The binder covered a surface of the protein NrdI made up of a helix near the C-terminus, the neighbouring strands and loops, and part of a second helix. This surface mixed nonpolar, basic and acidic side chains.

Target sequence: MSAVVYFSSASRNTERFVEHCDFPSCGVNVFRIPLQPNAAPLNVREPYIIIVPTYGGGDARKAVPPQVKRFLNDPANREWIRGVIASGNTNFGEAYAAAGPIISRKCHVPLMYRFELMGTREDVHAVREGVRRFFSDTPTD

Starting minibinder, 90 residues: MLFELYENDDKITLRTAIFLLWVFNEAAKGGGNPELDKLTKKELKRLIKLAKRVAKNAKDPEDRKVAKEAIKSFEKRLAKGSSSSSSSSS

Predicted starting complex, target first:
């Protein structure tokens, strides 16, 4: 079992990216972290890559969405994370996709990819193929 | 860039290396991925090192094949991007 977990703001940029990747056709489950604070918590109990937008408009202190923090602060969710992919805006320089490095450091998983906003077709194709191979039955560490 | 958080290549698992190679090999075929275009000469050399590790150690022949393709693509890009001579003062 393998999954992509994502969060998407009201803009839906990340949601559109994930929809375009079509991970279910690769046998990869897709879970959305709820936007609403009173929604039932998401629980994921299989290996996953997380895909998140960067918040804060260039302020790294605000970069990780609160909903993502809540999801990853649950140790039962945290133990299954295998990597992070982050979106951002290159206009923010060093703060570009800063949610990625923060999550990578806190969760001890690699920052695997960065893309702008909702990504290009090239980003979609690349991430789809990378995730498909990452979760193939072949590699062992 | 992407590799700034990795202190050395030994901390990158084989599974993660396979992901990166598939992602960047597909981007190289398309001729334009912003992350690929932003790679420094140093980062390209690190990707080549990772690709050689995957070509040697991956169990799946397809992953080894992609790694060998990636080596060729990164070396070609490295040769093309040999513009680091700008330190000349003339």
């Amino acid at each position: 079992m393998s999954a992509v977990v994502y969060f998407s703001s009201a803009s839906r940029n990340t949601e559109r990216f994930v929809e375009h990747c079509d991970f279910p056709s690769c046998g990869v489950n897709v879970f959305r972290i709820p936007l609403q604070p009173n929604a039932a918590p998401l629980n994921v109990r299989e290996p996953y890559i997380i895909i998140v937008p960067t918040y804060g408009g260039g302020d790294a202190r605000k970069a990780v969405p609160p909903q993502v923090k809540r999801f990853l602060n649950d140790p039962a969710n945290r133990e299954w994370i295998r990597g992070v992919i982050a979106s951002g805006n290159t206009n923010f320089g060093e703060a570009y996709a800063a949610a990625g490095p923060i999550i990578s450091r806190k969760c001890h998983v690699p920052l695997m990819y960065r893309f702008e906003l909702m990504g290009t077709r090239e980003d979609v194709h690349a991430v789809r193929e990378g995730v498909r191979r990452f979760f193939s039955d072949t590699p062992t560490d | 860039m992407l590799f700034e958080l990795y202190e050395n290549d030994d901390k990158i698992t084989l599974r993660t290396a396979i992901f990166l190679l598939w992602v960047f090999n597909e981007a190289a075929k398309g001729g334009g991925n912003p992350e690929l275009d932003k790679l420094t000469k140093k980062e390209l050399k690190r990707l080549i090192k990772l690709a050689k590790r995957v070509a040697k150690n991956a169990k799946d022949p397809e992953d080894r094949k992609v790694a060998k393709e990636a080596i060729k693509s990164f070396e070609k890009r490295l040769a093309k991007g040999s513009s680091s001579s700008s330190s000349s003062s003339s």

All structures and outcomes were computed, with each verdict resting on a predicted interface and none on an experiment. Each variant was made from, and compared with, the best design so far, called the template. Edits always refer to the binder.

## Variant 1: M1Y, R15Y, L20Y, E26Y

Tyrosine replaced the binder's M1 and, in helix 1, R15, L20 and E26. The starting design had no reliable placement on the target, so their contacts were unknown. The predicted grip of this variant loosened. It too lacked a dependable pose, and no single edit could be blamed.

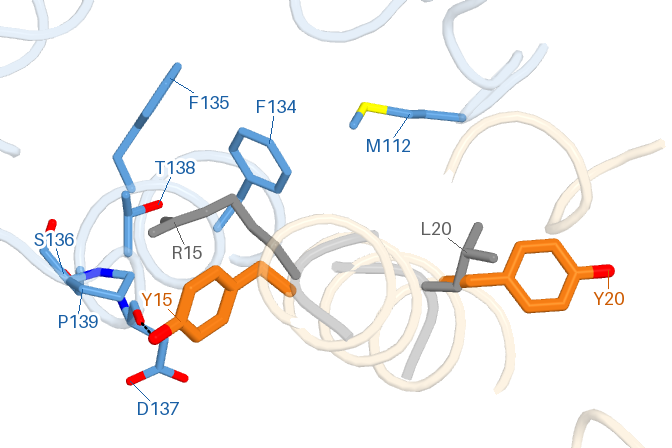
R15Y and L20Y (old side chains gray, new ones orange) are shown with target residues in blue, including M112, F134 and T138. In every panel, a dashed line is a polar contact in that particular model; only those that persist from model to model count as bonds in the text.

## Variant 2: K38H

K38H put histidine in place of a helix 2 lysine with no assignable partners. Against the target, this form was predicted to perform on a par with the template. Its placement remained uncertain, and the edit was dropped.

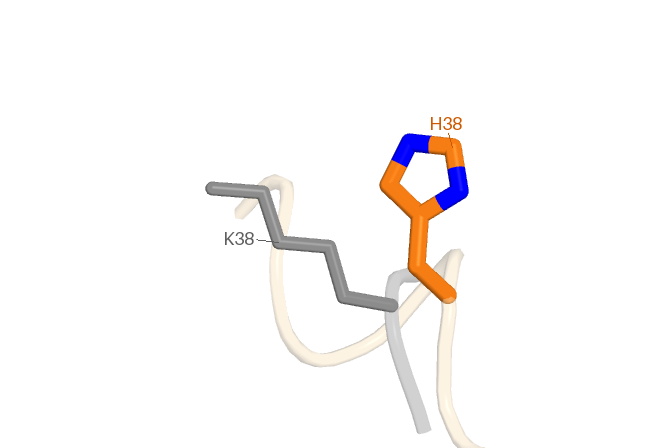
K38H is shown with the old binder laid onto the new pose and no target residue close enough to draw.

## Variant 3: L2E

L2E made an N-terminal loop leucine, whose contacts were also unknown, acidic. When it was introduced, modelled binding weakened. No trustworthy pose was available to explain the loss.

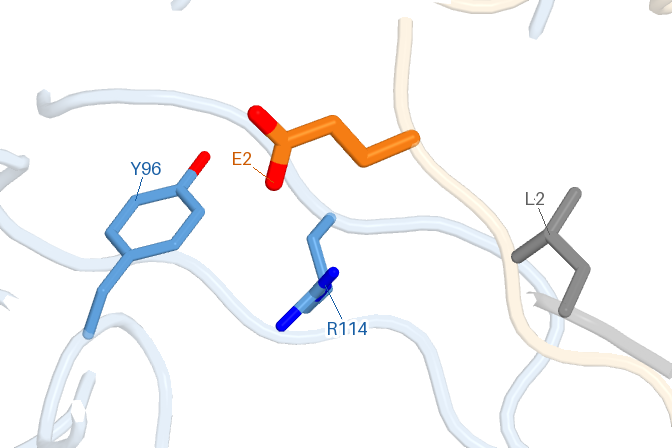
L2E is shown with target Y96 and R114, the old binder overlaid on the new pose.

## Variant 4: T13S

T13S removed a methyl group from a loop residue before helix 1, again without known partners. The computed grip neither tightened nor loosened. This conservative edit left the pose unresolved and was not kept.

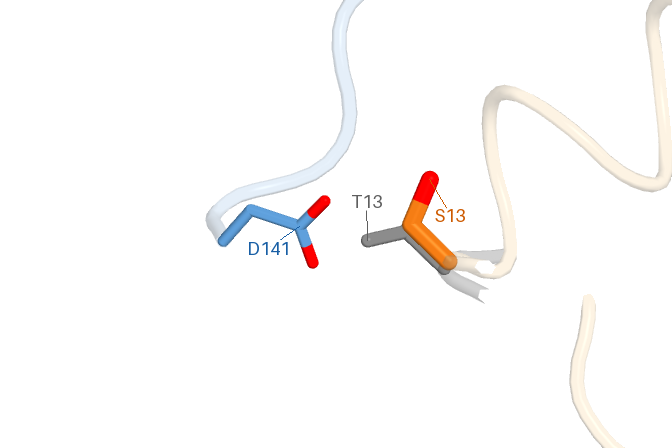
T13S is shown with target D141.

## Variant 5: K59N

K59N exchanged a loop lysine of undetermined contacts for a neutral amide. This form performed about as well as the template in the prediction. It still had no settled pose, and the starting design remained the template.

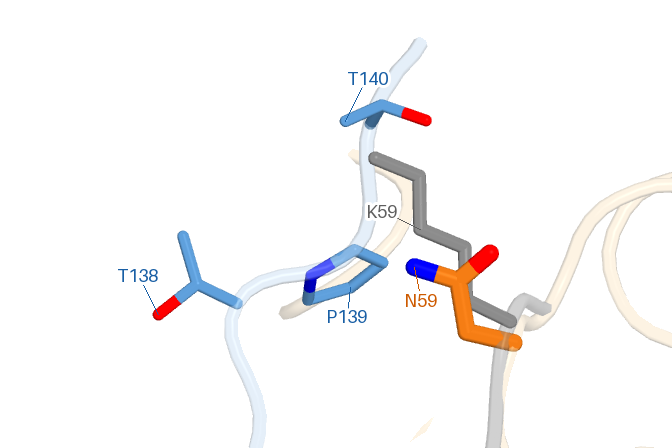
K59N is shown with target T138, P139 and T140.

## Variant 6: T16V

T16V swapped a hydroxyl for a methyl group in helix 1, where no contacts had yet been assignable. When it was introduced, predicted binding improved. The binder now took a defined position, with V16 against target P110. A small nonpolar side chain plausibly suited the proline ring in this background. The variant became the template.

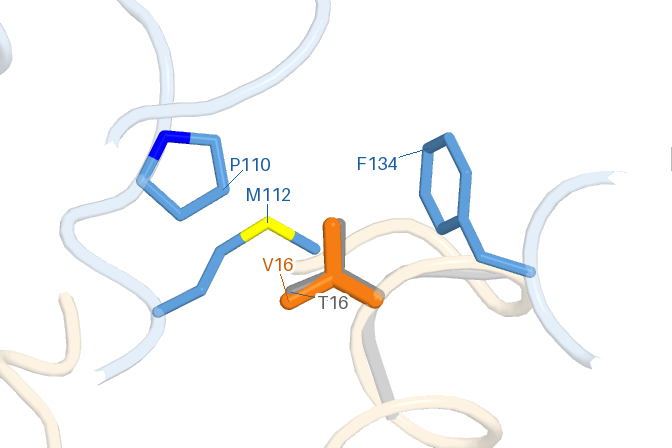
T16V is shown with target P110, M112 and F134.

## Variant 7: Y6D

Y6D replaced a loop tyrosine that only grazed target H108 and P110. The modelled grip was essentially unchanged, and the edit was dropped. D6 made no lasting contact, and binder E26 lost its hydrogen bond to target H125, but binder L2 and E4 engaged target R114, and binder R15 bonded to target T138. The tyrosine had probably contributed little in this pose.

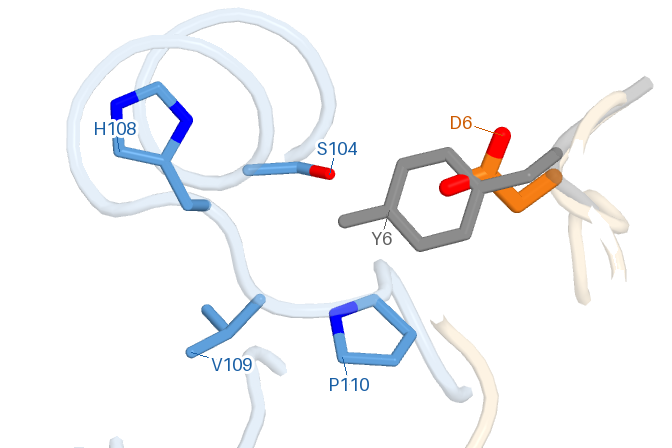
Y6D is shown with target S104, H108, V109 and P110.

## Variant 8: W22Y, E26R, D60S, E62K

Three edited residues had met target R133, W22 by packing and D60 and E62 by salt bridges. The fourth, E26, had hydrogen-bonded to target H125 beside the like-charged E129. Against the target, this form was predicted to match the template, which was retained.

Y22 packed against and hydrogen-bonded to target R133, while R26 and S60 only brushed the target and K62 had no steady partner. The pose shifted, and new N-terminal contacts, including a salt bridge from binder E4 to target R105, may have offset the lost bridges.

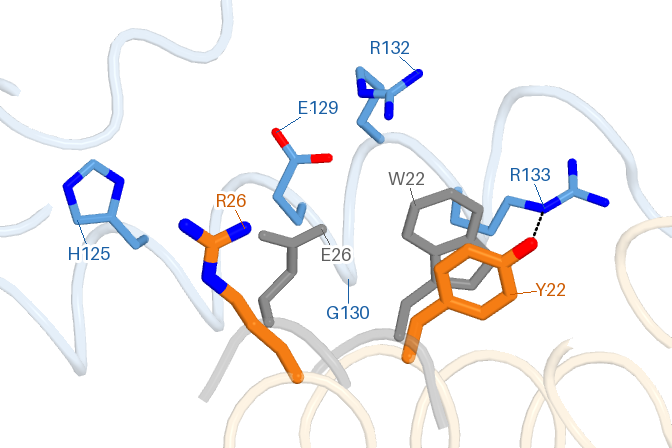
E26R and W22Y are shown with target residues including H125, E129 and R133.

## Variant 9: L2W

L2W enlarged a loop residue that lightly touched target M112, Y113 and R114. When it was introduced, computed binding was left essentially unchanged, and it was not kept. In a shifted pose, W2 lay against target P101, L111 and R114, while binder E26 left target H125 and E129. Packing gained in one place seemed to be lost in another.

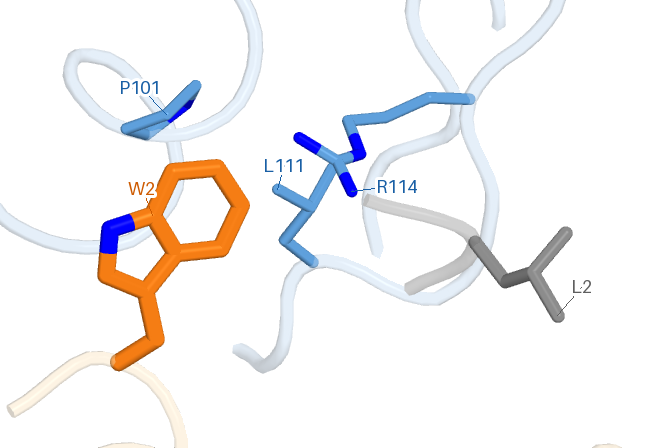
L2W is shown with target P101, L111 and R114, the old binder overlaid on the new pose.

## Variant 10: L2E

L2E placed a carboxylate at the same lightly engaged position, this time alongside V16. The predicted grip probably loosened. The binder could no longer be placed reliably. Since tryptophan had been tolerated, the charge or the loss of nonpolar surface was a likelier cause than size.

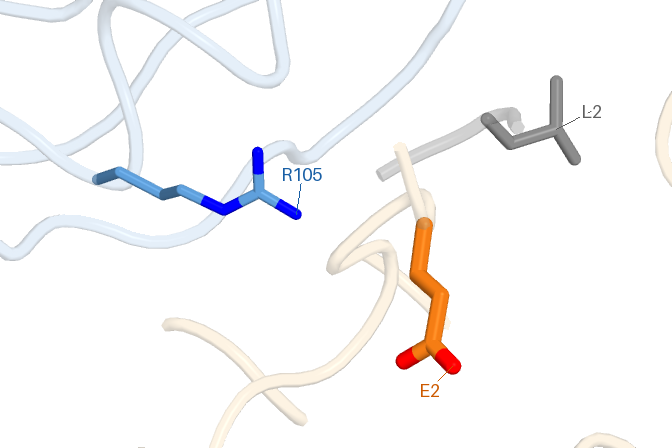
L2E is shown with target R105, the old binder overlaid on the new pose.

## Variant 11: V16T, W22Y, A27L, N57K

In helix 1, V16 had rested on target P110 and W22 on target R133. Neither A27 in that helix nor N57 in helix 3 had a steady partner. Against the target, this form was predicted to perform far better than the template, and replaced it.

T16 and Y22 kept the same partners, K57 made no stable contact, and binder E26 lost its hydrogen bond to target H125. L27 reached target Y113, E122 and A126. Leucine may have filled space that alanine could not, although the edit was not tested alone.

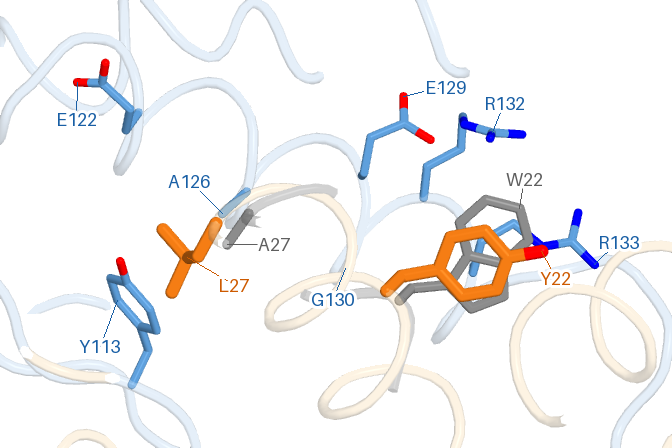
W22Y and A27L are shown with target residues including Y113, E122, A126 and R133.

## Variant 12: N33H

N33H altered a loop residue with no persistent target contact. When it was introduced, predicted binding stayed about the same, and the template was retained. H33 packed against target E122 and binder K57 formed a salt bridge with target D141, but binder I18 left target R133. These changes may have balanced out.

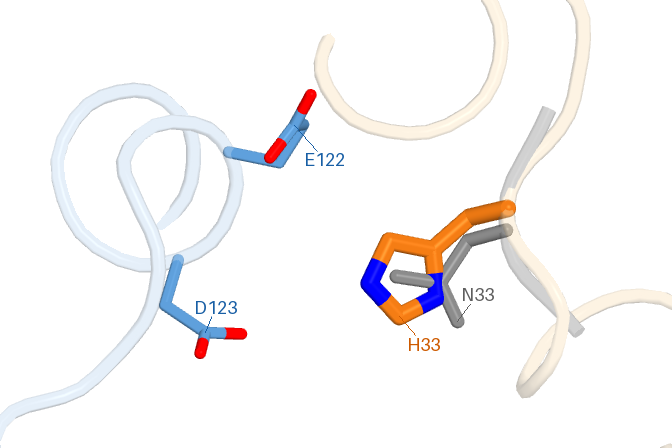
N33H is shown with target E122 and D123.

## Variant 13: L2I, E4Y, R15F, F19M

In the binder's loop, L2 had packed against target Y113 and paired backbones with target R114, while E4 skimmed target P101 and L111. In helix 1, R15 had packed against target F134 and bonded to its backbone, and F19 had nestled among target I85, M112, G130, V131 and F134. The modelled grip loosened sharply. No reliable pose survived. Losing the F19 ring or the R15 hydrogen bond was a plausible cause, but the four edits could not be separated.

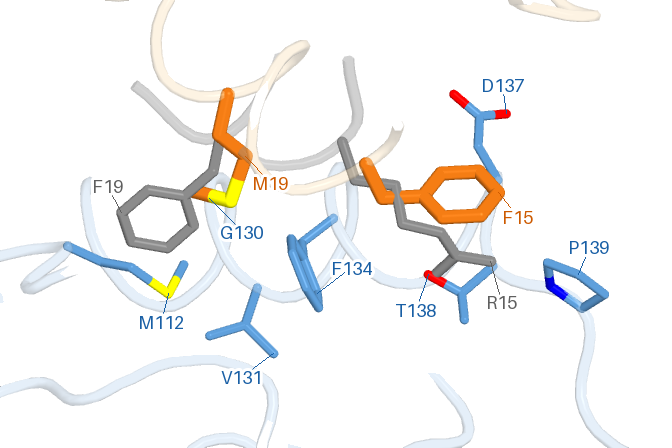
F19M and R15F are shown with target residues including M112, V131 and F134.

## Variant 14: Y22W

Y22W restored tryptophan where tyrosine had lain against target R133. This form performed slightly better in the prediction and became the template. W22 packed against the same arginine, perhaps offering it a broader aromatic face. W22Y was therefore unlikely to have driven the gain in variant 11.

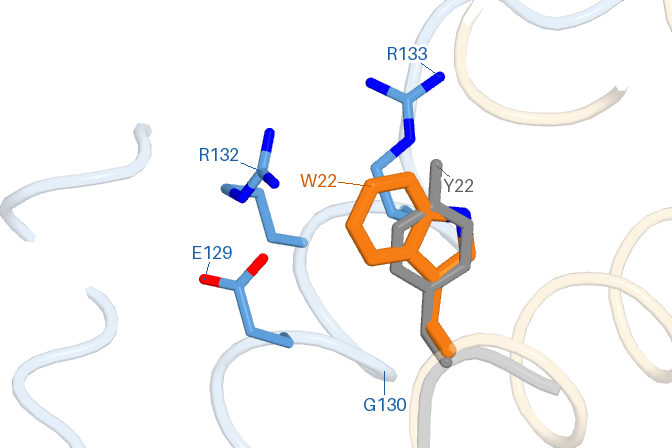
Y22W is shown with target E129, G130, R132 and R133.

## Variant 15: Y6D

Y6D now removed a tyrosine that packed against target R105 and H108 and hydrogen-bonded to the latter. When it was introduced, predicted binding weakened. D6 found no steady partner. Despite some new contacts elsewhere, binder L2 lost its backbone bond to target R114, and binder E4 its salt bridge to target R105. The contrast with variant 7 suggested that the tyrosine mattered once it was engaged.

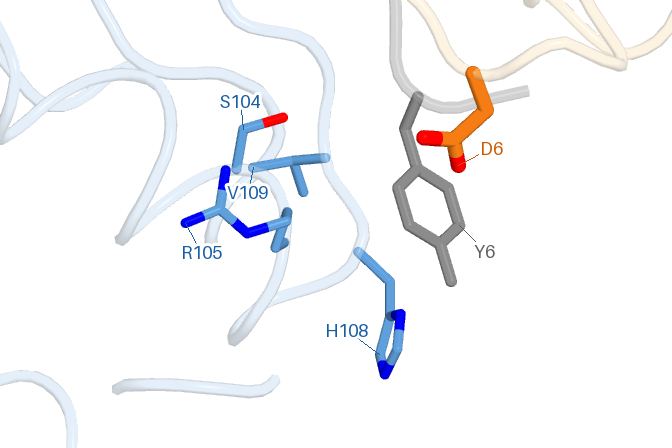
Y6D is shown with target S104, R105, H108 and V109.

## Variant 16: Y6F, W22F, E26F, L27A

Binder Y6 had contacted target R105 and H108. Along helix 1, W22 had met target R133, E26 target A126 and E129, and L27 target E122 and A126. The computed grip loosened greatly. The pose became uncertain, leaving the lost tyrosine hydroxyl, the smaller side chains at 22 and 27, and the new ring at 26 all as possible causes.

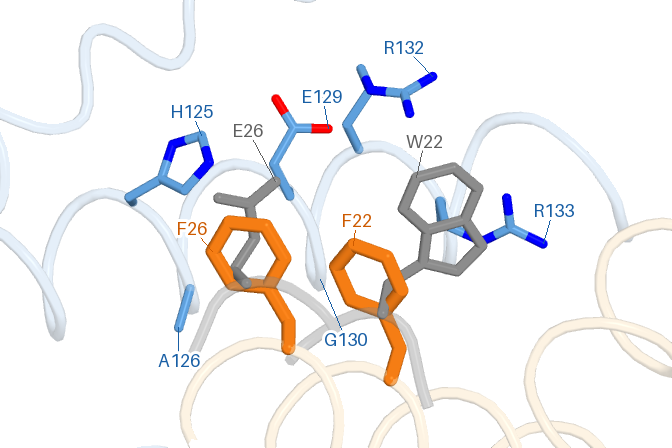
W22F and E26F are shown with target residues including A126, E129 and R133.

## Variant 17: T16I

T16I enlarged the helix 1 residue resting on target P110. Against the target, this form was predicted to perform worse than the template. I16 reached target M112 and F134 as well as P110, but the pose shifted. Binder L5 gained contacts, whereas M1 and L2 lost their backbone bonds to target R114, and binder F3 left target M112. Isoleucine was probably too bulky for a site that accommodated threonine and valine.

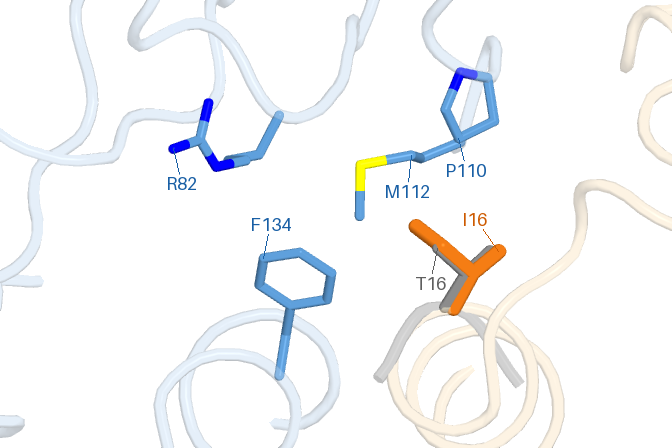
T16I is shown with target R82, P110, M112 and F134.

## Variant 18: E26F, L27P, K49R, S82G

Binder E26 had lain against target A126 and E129, and binder L27 against target E122 and A126. K49 in helix 3 and S82 in helix 4 had no steady target partners. When the four edits were introduced, predicted binding was greatly weakened. No dependable pose remained. Proline may have disrupted helix 1 while removing the leucine's packing, but E26F, shared with variant 16, and the other edits could not be excluded.

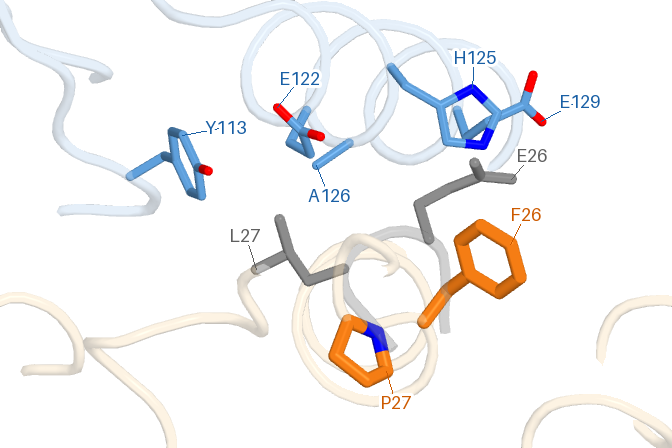
E26F and L27P are shown with target residues including Y113, E122, A126 and E129.

## The resulting design

The best design was variant 14: MLFELYENDDKITLRTAIFLLWVFNELAKGGGNPELDKLTKKELKRLIKLAKRVAKKAKDPEDRKVAKEAIKSFEKRLAKGSSSSSSSSS

It was predicted to bind far better than the start, with moderate confidence in the modelled interface. Positions 16 and 22 had reverted, so only A27L and N57K distinguished the two. Of these, only L27 steadily touched the target, making it the likelier contributor, though no variant separated them.

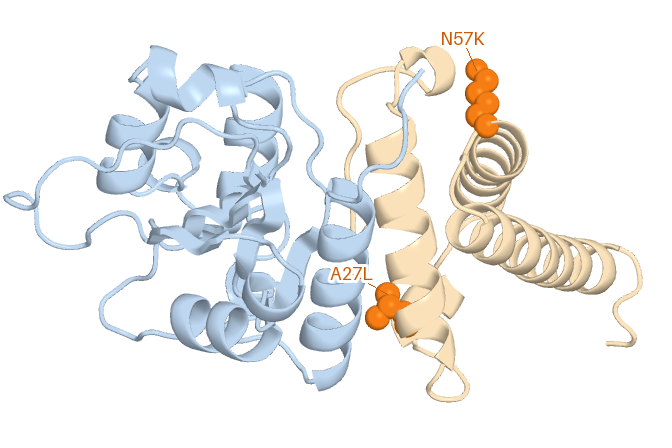
The final complex is shown with the target pale blue, the binder pale orange and side chains differing from the start as orange spheres.

## What the predictions favored

The predictions favored a binder whose helix 1 presented a largely nonpolar face. An aromatic F19 occupied the target patch of I85, M112, G130, V131 and F134, while binder V23 and L27 extended aliphatic packing around target A126. Position 16 suited a small branched residue, threonine or valine, against target P110. Position 22 slightly preferred tryptophan to tyrosine against target R133, which also met binder I18 and formed salt bridges with binder D60 and D63.

Polar contacts bordered this face. Binder R15 bonded to the target backbone at F134 and S136, and binder N33 to target E122. The N-terminal loop made backbone bonds with target L111 and R114, set the acidic E4 against target R105, and placed Y6 on target R105 and H108. Many of these roles, including that of F19, were inferred from the structure without an isolating edit.

The predictions disfavored glutamate at binder position 2, aspartate in place of an engaged Y6, and isoleucine at 16, whose extra contacts came with a displaced loop. The largest predicted losses followed combined edits that included replacing R15 and F19, or E26 and L27, so those pairs appeared best preserved.